# A helical minibinder at the loops of a phosphoesterase

The target is a phosphoesterase from an Acidobacteriota bacterium.

Target sequence: MRVGLVSDLHGHFDPLLPKVLRGVEGIVLAGDTIDESLLGRLREIAPLYAVRGNNDHSPGLLALPEFLELDVAGVRILVAHDRKDRRLPAAIARSRTNLLVVGHSHQPLLAKEGKLLIVNPGSAGPRRFRLPRTAGTMTLVRGRSPRVSLWDLDRDARYPLALSRREVAIGP

The starting design is an 83-residue minibinder with three helices.

Starting sequence: SKAERVARRLLKKVKKKMEKLGKKYRGNQKKLQKELDKLYEEFMKYVKKYAKKHNMSELEALSEEIDKAFIDLAFDVEDKYSQ

This is the structural model for those sequences.
Amino acid sequence: MRVGLVSDLHGHFDPLLPKVLRGVEGIVLAGDTIDESLLGRLREIAPLYAVRGNNDHSPGLLALPEFLELDVAGVRILVAHDRKDRRLPAAIARSRTNLLVVGHSHQPLLAKEGKLLIVNPGSAGPRRFRLPRTAGTMTLVRGRSPRVSLWDLDRDARYPLALSRREVAIGP
Amino acid sequence: SKAERVARRLLKKVKKKMEKLGKKYRGNQKKLQKELDKLYEEFMKYVKKYAKKHNMSELEALSEEIDKAFIDLAFDVEDKYSQ
């Protein structure tokens, strides 16, 4: 099953999205959509599975769940906007999540923590800082690890995505 | 390392500036984002100049990590002051 991955649209529907999402059987949207009319535009492409982000305040967006559980081809998926949400560890444990899909940071990510695979498709919205603009797809097959592919919306080309284990954190 | 300690100090100082911007422009996300974009350009230039002035090649080598840390802090501030 091919599933679209988008996040952090911030009111922008990139003209490359129909190309990137062509032929997907569903779309996961990891929050910060901002303009609820974009939900309808994504639904024209495929069934939409969306969560609310921190900047989603209109009535249609407030109606979205903050966490969404999916089971696709035996892959237990949890969708949430912010990887640092304090409620996530309990939600992951309760749902026995195999795959966590997040947004918020606008940073494309494929990471593994124990048996948990973590994916952030990056932002398909306007560029923030030096971050790329991306969207993508994942392929879910029973008994196989999820395969994730991202597209660079500025270059109109594949975004190099490598599995990472841990980042060095520097902060105050 | 010395470079890491300097990076943390600079990030702590800029976080204080971000918080002030968040308070000043609470609820005005467009203006807050515009000001954080300005601060980003100023801060990254400052870090580069600081590394060069003090002959700290290790600090310059941390540029990507410092960049990621700034961006993470900026989004946290945007969330905190979104309303």
């Amino acid at each position: 099953m091919r599933v679209g991955l988008v996040s952090d649209l911030h009111g922008h529907f990139d003209p490359l999205l129909p190309k990137v999402l062509r032929g997907v059987e569903g779309i996961v949207l990891a929050g910060d959509t901002i303009d609820e009319s974009l939900l309808g535009r994504l639904r024209e492409i495929a069934p939409l599975y969306a969560v609310r982000g921190n900047n989603d305040h209109s009535p249609g967006l407030l109606a979205l769940p903050e966490f969404l559980e999916l089971d696709v081809a035996g892959v237990r998926i949890l969708v949430a906007h912010d990887r640092k949400d304090r409620r996530l560890p309990a939600a992951i444990a309760r749902s026995r999540t195999n795959l966590l899909v997040v947004g918020h940071s606008h940073q494309p990510l494929l990471a593994k923590e124990g048996k948990l695979l973590i994916v952030n498709p990056g932002s398909a919205g306007p560029r923030r800082f030096r971050l790329p603009r991306t969207a993508g797809t994942m392929t879910l097959v029973r008994g196989r690890s999820p395969r994730v592919s991202l597209w660079d919306l500025d270059r109109d080309a594949r975004y190099p995505l490598a599995l990472s284990r841990r980042e060095v954190a520097i902060g105050p | 390392s010395k470079a890491e300690r300097v990076a943390r100090r600079l990030l702590k100082k800029v976080k204080k500036k971000m918080e002030k911007l968040g308070k000043k422009y609470r609820g005005n996300q467009k203006k807050l984002q515009k000001e954080l974009d300005k601060l980003y350009e100023e801060f990254m230039k400052y870090v580069k100049k600081y590394a060069k002035k003090h002959n700290m090649s290790e600090l310059e080598a941390l540029s990507e990590e410092i960049d990621k840390a700034f961006i993470d802090l900026a989004f946290d501030v945007e969330d905190k002051y979104s309303q």

The site on the target consists of loops. One carries R128, F129, R130 and L131, placing positive charges beside hydrophobic side chains. A polar region includes N54, N55, H57, D82, K84 and the stretch from H104 to Q107, and the tail from V168 to P172 offers more nonpolar surface. The binder meets the site mainly through helix 3, with further contacts from helices 1 and 2.

Every structure and binding effect described here is predicted by computation, and none is measured. Each step mutates the running best, which at first is the starting design.

1. For the binder carrying D37->S and A74->L, predicted association with the target is strongly disfavored relative to the running best. On helix 2, D37 forms a salt bridge with target R128, whereas serine loses it and only grazes target F129. On helix 3, leucine meets F129 as alanine does, but binder F70 loses its contact with that ring. A lost charge pair and crowding around F129 are both plausible causes, and the step cannot separate them. Neither mutation is kept.

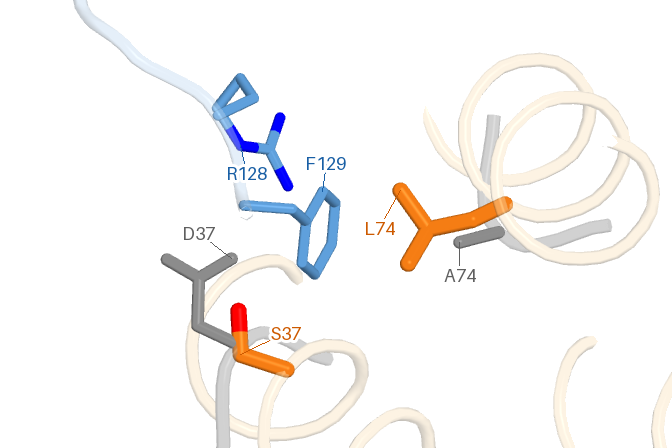
D37->S and A74->L with target R128 and F129, showing old side chains in gray, new ones in orange and target residues in blue. Only one of the repeated predictions is pictured each time, with dashes for its possible hydrogen bonds; a bond that most other predictions lack is treated as absent in the text.

2. For predicted binding to the target, E65->Q is inconsequential. Glutamate and glutamine at this helix 3 position both rest against target I170. They are nearly the same shape, and an isoleucine offers no partner for a charge, so the contact probably depends on the body of the side chain. The running best retains E65.

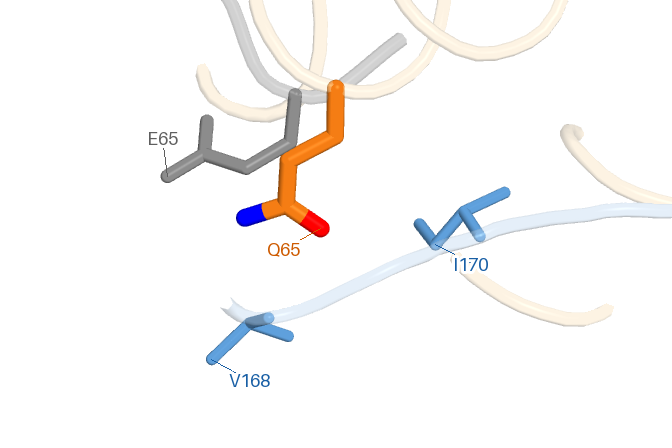
E65->Q with target V168 and I170.

3. The pair D67->A and F75->I, when placed in the running best, shifts computed binding unfavorably. Both lie on helix 3. Alanine gives up the salt bridge from D67 to target R130. The F75 ring lies against target S105, H106, R128, F129 and L131, while the shorter, branched isoleucine reaches only H104 and S105. Binder Q83 also leaves target H57, and new contacts from binder R8, D37 and E41 apparently do not compensate. Either mutation could account for the loss, and both are dropped.

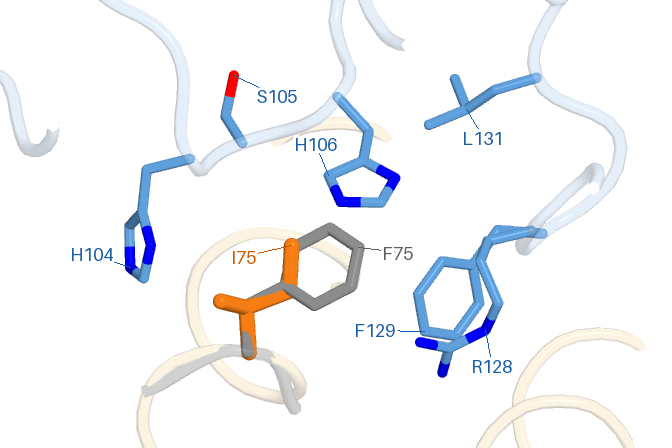
F75->I with target H104, S105, H106, R128, F129 and L131.

4. Carrying E65->P and A74->S, the modelled complex appears less stable than the running best. Serine still meets target F129, but proline has no lasting contact with the target. Binder L11 and L62 also lose target I170, and binder L73 loses P172. Proline lacks the backbone NH that a helix uses for hydrogen bonding, so it may distort helix 3, although the polar serine beside F129 could share the blame. The pair is discarded.

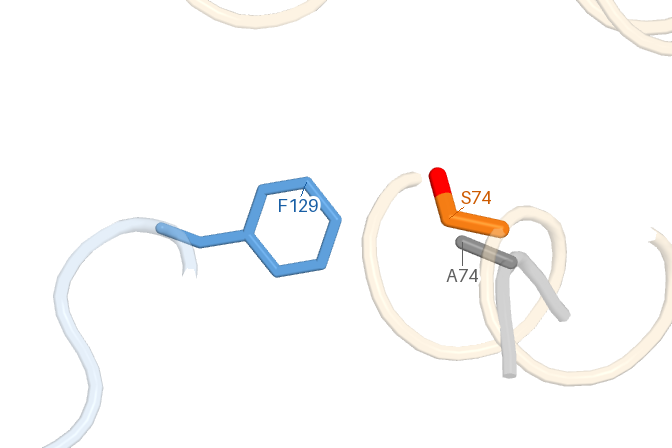
A74->S with target F129.

5. Introducing Q33->S and E65->Q into the binder keeps its predicted affinity about the same. Q33, on helix 2, lies along target R128, which the shorter serine scarcely reaches. Q65 again preserves the contact with target I170. Since E65->Q is neutral alone, the contact made by Q33 probably contributes little. The running best is unchanged.

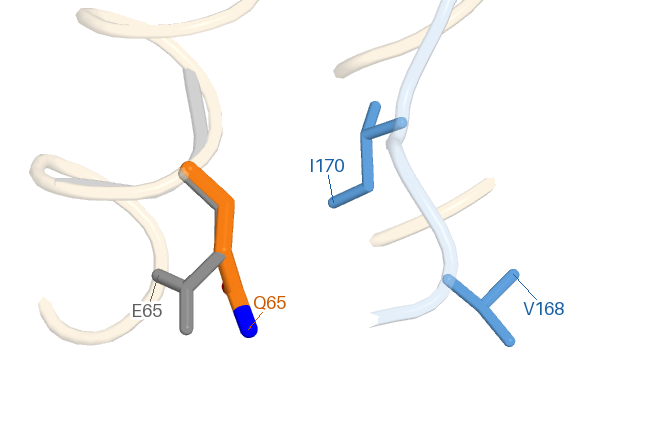
E65->Q with target V168 and I170.

6. For the binder carrying F75->A, computed association is strongly disfavored relative to the running best. The remaining methyl group touches only target H104, giving up S105, H106, R128, F129 and L131. Binder K68 and I71 gain contacts with target Q107, and binder R8 with G171, without making up the difference. This mutation isolates position 75 and suggests that its large, flat ring anchors the binder between two target loops. F75 stays.

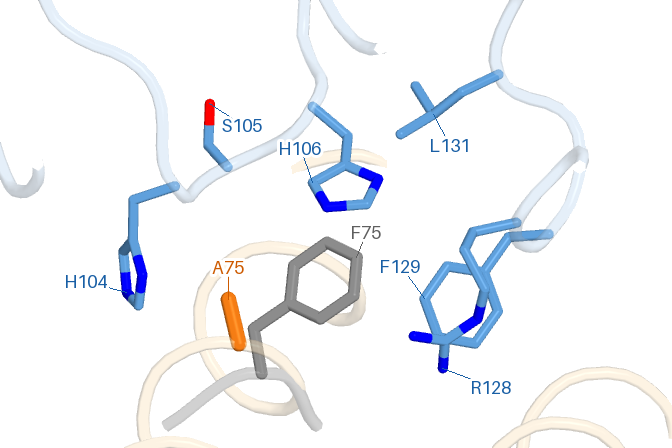
F75->A with target H104, S105, H106, R128, F129 and L131.

7. For modelled binding, I71->S makes no appreciable difference. Serine at this helix 3 position still touches target F129 and L131, though it offers less hydrophobic surface than isoleucine. Binder K68 gains a hydrogen bond involving the backbone with target Q107, and binder D72 also bonds to Q107. These gains may offset the smaller surface. The mutation is not adopted at this step.

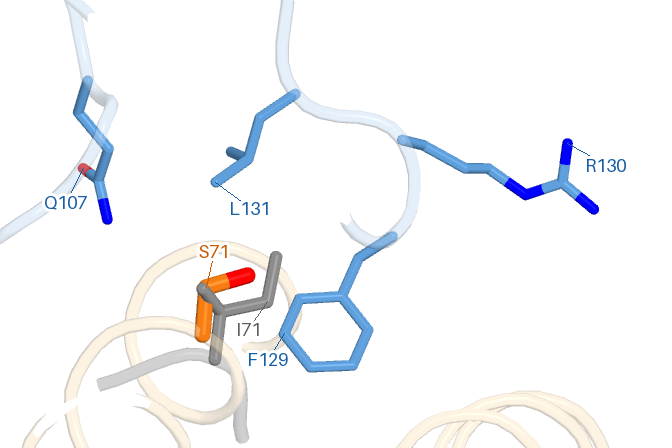
I71->S with target Q107, F129, R130 and L131.

8. L62->W, when placed in the running best, leaves predicted binding about where it stands. L62, on helix 3, lies against target I170, but tryptophan makes no persistent target contact. Binder L11 and E65 lose I170 too, and binder L73 loses P172. That these losses cost so little suggests that the target's tail is a secondary part of the site. It also cautions against blaming the similar losses for the outcome of step 4. L62 is retained.

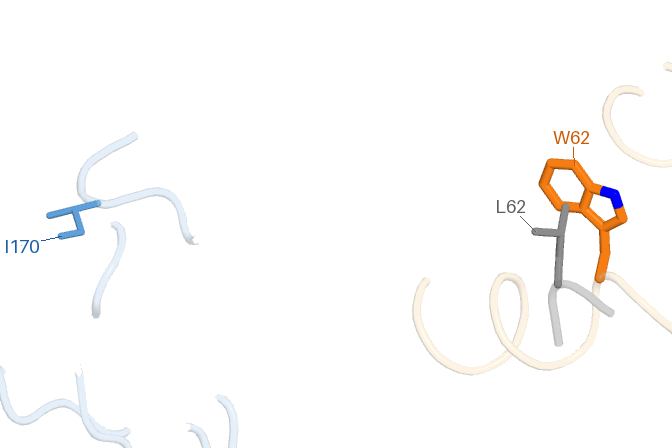
L62->W with target I170.

9. Carrying D79->S, the complex is predicted to be more stable than the running best. D79, late in helix 3, hydrogen bonds to target N54 and H104 but holds its negative charge close to target D82. Serine gives up those bonds, stays against N54 and removes the like-charge pairing. Relief of repulsion seems to be worth more here than the hydrogen bonds. This variant becomes the running best.

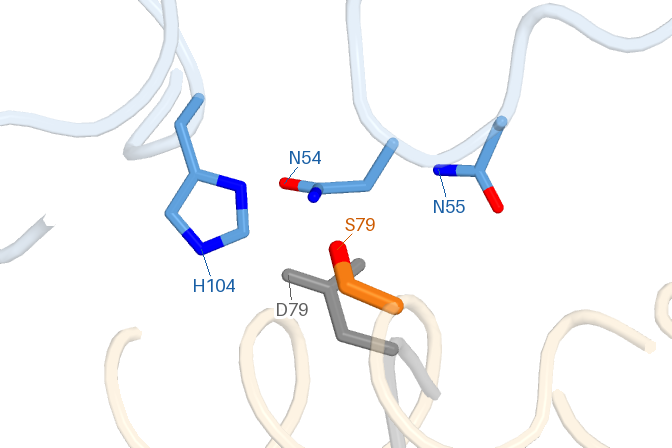
D79->S with target N54, N55 and H104.

10. Introducing A69->W and I71->D into the binder sharply lowers its predicted affinity. In the running best, A69 on helix 3 just brushes target I170, and I71 rests on target F129 and L131. The variant cannot be placed reliably on the target, so its contacts cannot be interpreted. A charge against hydrophobic side chains is generally costly, and tryptophan may not fit where alanine does, but neither effect is isolated. Both mutations are rejected.

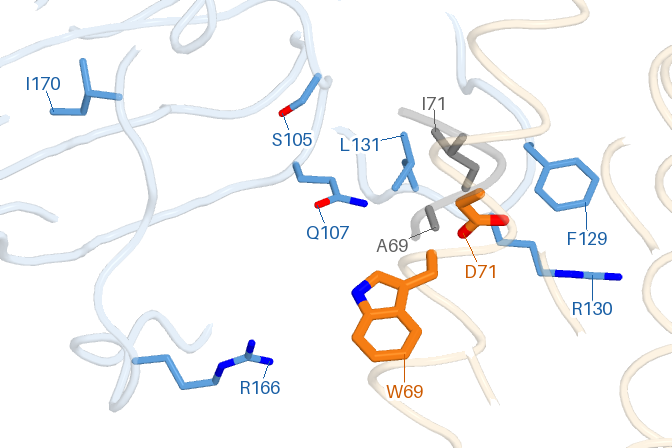
A69->W and I71->D with target S105, Q107, F129, R130, L131, R166 and I170.

11. For the binder carrying D37->E and D72->E, predicted association is favored over the running best. Each mutation keeps the charge and adds a methylene group. E37 maintains the salt bridge with target R128, and now also lies against F129 and hydrogen bonds to its backbone. E72, on helix 3, maintains the salt bridge with target K84 and reaches P172, which binder K12 releases. Binder K68 gains its backbone hydrogen bond with target Q107. Extra reach plausibly helps, though the credit cannot be divided between the two. Both enter the running best.

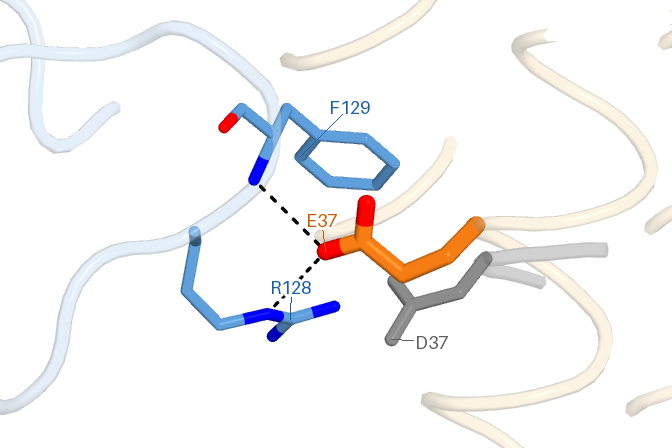
D37->E with target R128 and F129.

12. For computed binding, E78->L is very harmful. E78, on helix 3, forms a salt bridge with target R128, while leucine has no charge and makes only glancing contact. Binder E37 loses its own bridge to R128, binder E72 leaves target P172, and binder E65 moves from target I170 to a salt bridge with R166. E78 may therefore hold the arginine in a position on which other contacts depend. The glutamate stays.

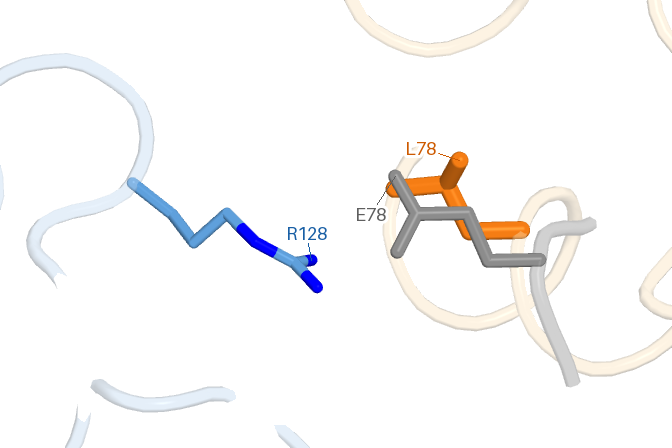
E78->L with target R128.

13. E37->I, when placed in the running best, shifts modelled binding unfavorably. Isoleucine loses both the salt bridge with target R128 and the hydrogen bond to the F129 backbone, and it hardly reaches F129 at all. The mutation changes charge and shape together, so this step alone cannot say which matters. E37 is kept.

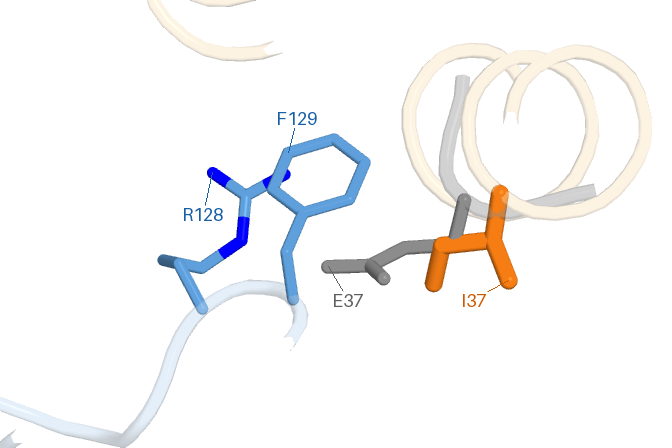
E37->I with target R128 and F129.

14. Carrying I71->S, the computed complex appears more stable than the running best. Serine again touches target F129 and L131. Binder E72 now rests on target S105, although it also comes near the like charge of D82. The same mutation is neutral in step 7, before the changes at positions 37, 72 and 79, so its value seems to depend on the rest of the binder. A smaller side chain may let the neighboring glutamate settle closer, but the contacts explain the gain only in part. S71 joins the running best.

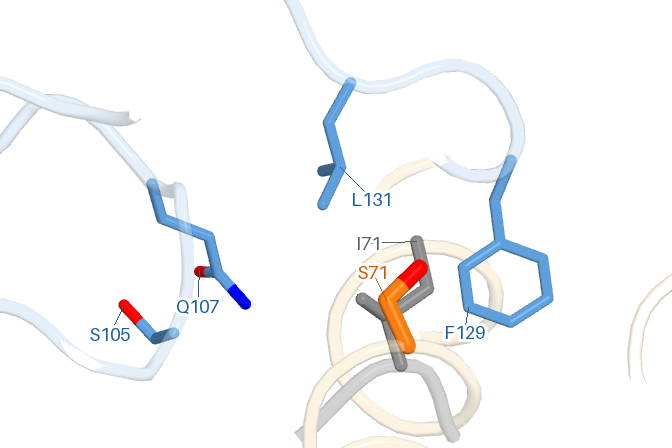
I71->S with target S105, Q107, F129 and L131.

15. Introducing R8->K into the binder leaves its expected affinity much the same. R8, on helix 1, skims target V168, A169 and I170. Lysine hydrogen bonds to the A169 backbone and lies against I170. These closer contacts bring no evident benefit, in keeping with a minor role for the tail. The running best keeps R8.

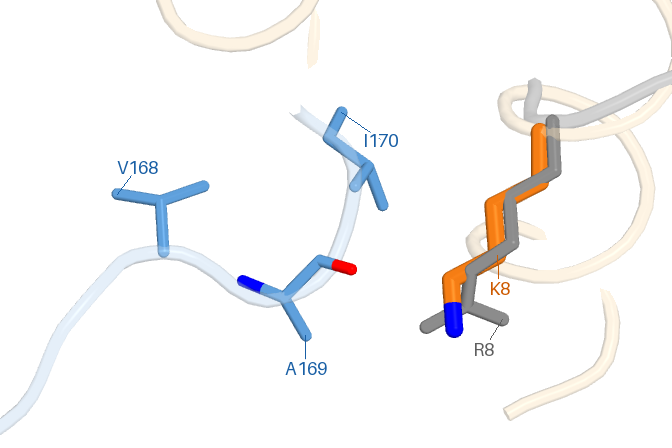
R8->K with target V168, A169 and I170.

16. For the binder carrying E78->D, predicted association is strongly disfavored relative to the running best. Aspartate retains the charge that E78 presents to target R128 but is shorter by a methylene group, and the variant yields no dependable bound arrangement. Together with the leucine result, this suggests that the position needs both negative charge and sufficient reach. Aspartate's weaker helix-forming tendency may also contribute. E78 remains.

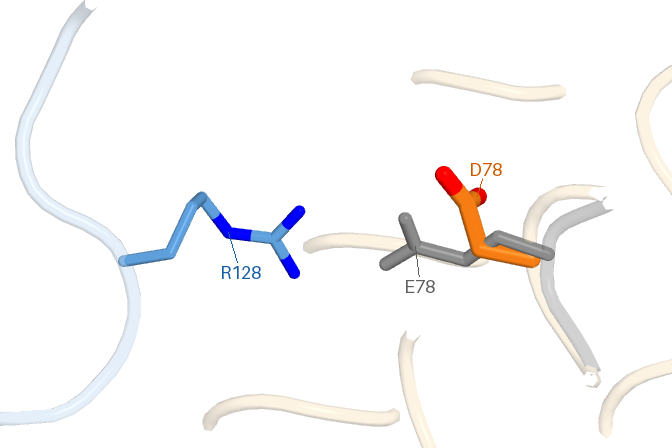
E78->D with target R128, the variant being laid onto the earlier design's pose.

17. For predicted binding, K68->V is harmful. K68, on helix 3, lies along target Q107 and shares a backbone hydrogen bond with it. Valine loses the bond and retains only faint contact, while binder K12 replaces binder E72 against target P172. A short, branched side chain probably covers Q107 poorly, and it is also less suited to a helix. The mutation is dropped.

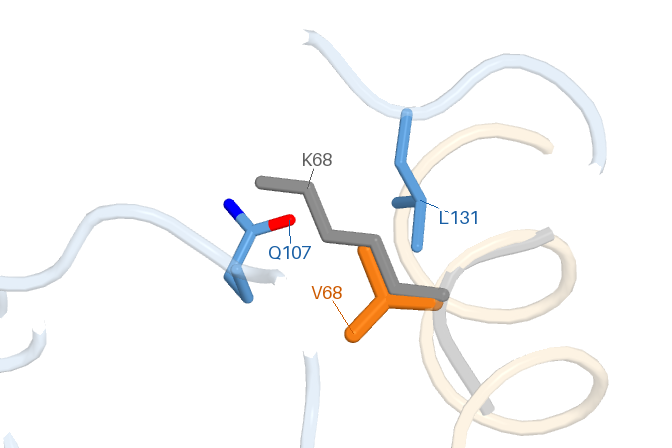
K68->V with target Q107 and L131.

18. E37->M, when placed in the running best, leaves computed binding essentially unchanged. Methionine stays against target F129 but makes neither the salt bridge with R128 nor the backbone hydrogen bond. Binder A7 also loses target I170, and binder E41 loses a salt bridge with target R130. Charge at position 37 thus appears dispensable. Given the poorer showing of isoleucine, albeit before S71 is present, what seems to count is a long, flexible side chain that reaches F129. E37 is retained.

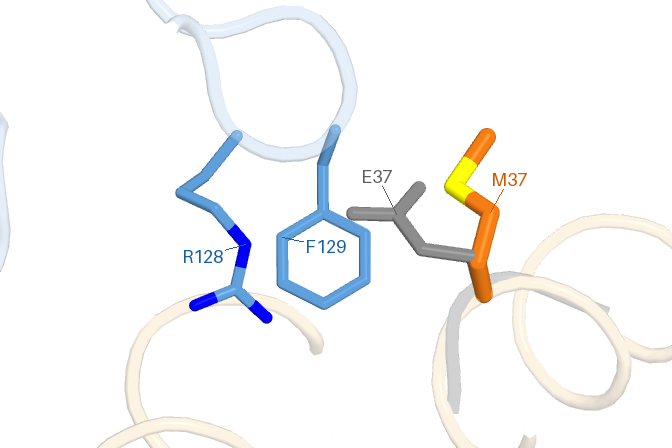
E37->M with target R128 and F129.

The best design overall is the one from step 14, carrying D37->E, I71->S, D72->E and D79->S. It is predicted to bind far better than the starting design, and its interface is modelled with confidence.

Final sequence: SKAERVARRLLKKVKKKMEKLGKKYRGNQKKLQKELEKLYEEFMKYVKKYAKKHNMSELEALSEEIDKAFSELAFDVESKYSQ

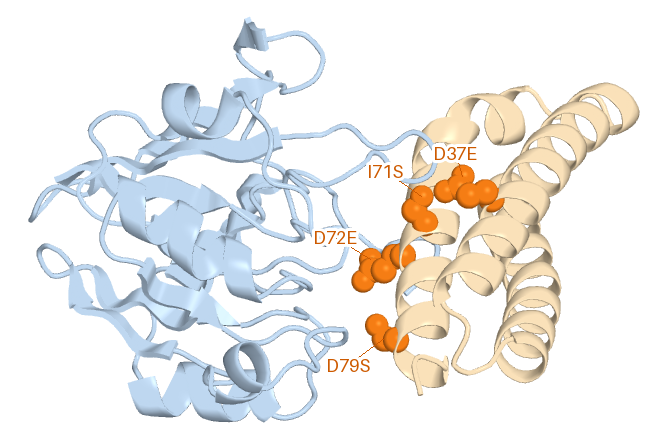
The whole final complex, with the target in pale blue, the binder in pale orange and side chains that differ from the start as orange spheres.

The predictions favor a binder that holds the target loop from R128 to L131, chiefly through two positions on helix 3. Position 75 calls for a large ring such as phenylalanine, lying between that loop and target H104 to H106. Position 78 calls for glutamate to pair with target R128, with neither aspartate nor leucine serving as a substitute.

Around this core, the predictions favor a long, unbranched side chain at binder position 37 against target F129, and lysine over valine at 68 beside target Q107. They favor a small, neutral residue at 79 near target D82, and serine at 71 once the other gains are in place. Glutamate at 72, paired with target K84, belongs to the favored combination, although its separate contribution is unknown. Contacts with the target's tail tolerate change and appear to offer little further gain.

The changes to avoid are shrinking F75, shortening or neutralizing E78, placing short, branched side chains at 37 or 68, and keeping aspartate at 79. Alanine at 67, proline at 65, tryptophan at 69, aspartate at 71, serine at 37 and replacements for A74 also warrant caution, though each is predicted to weaken binding only in a design that carries a second mutation.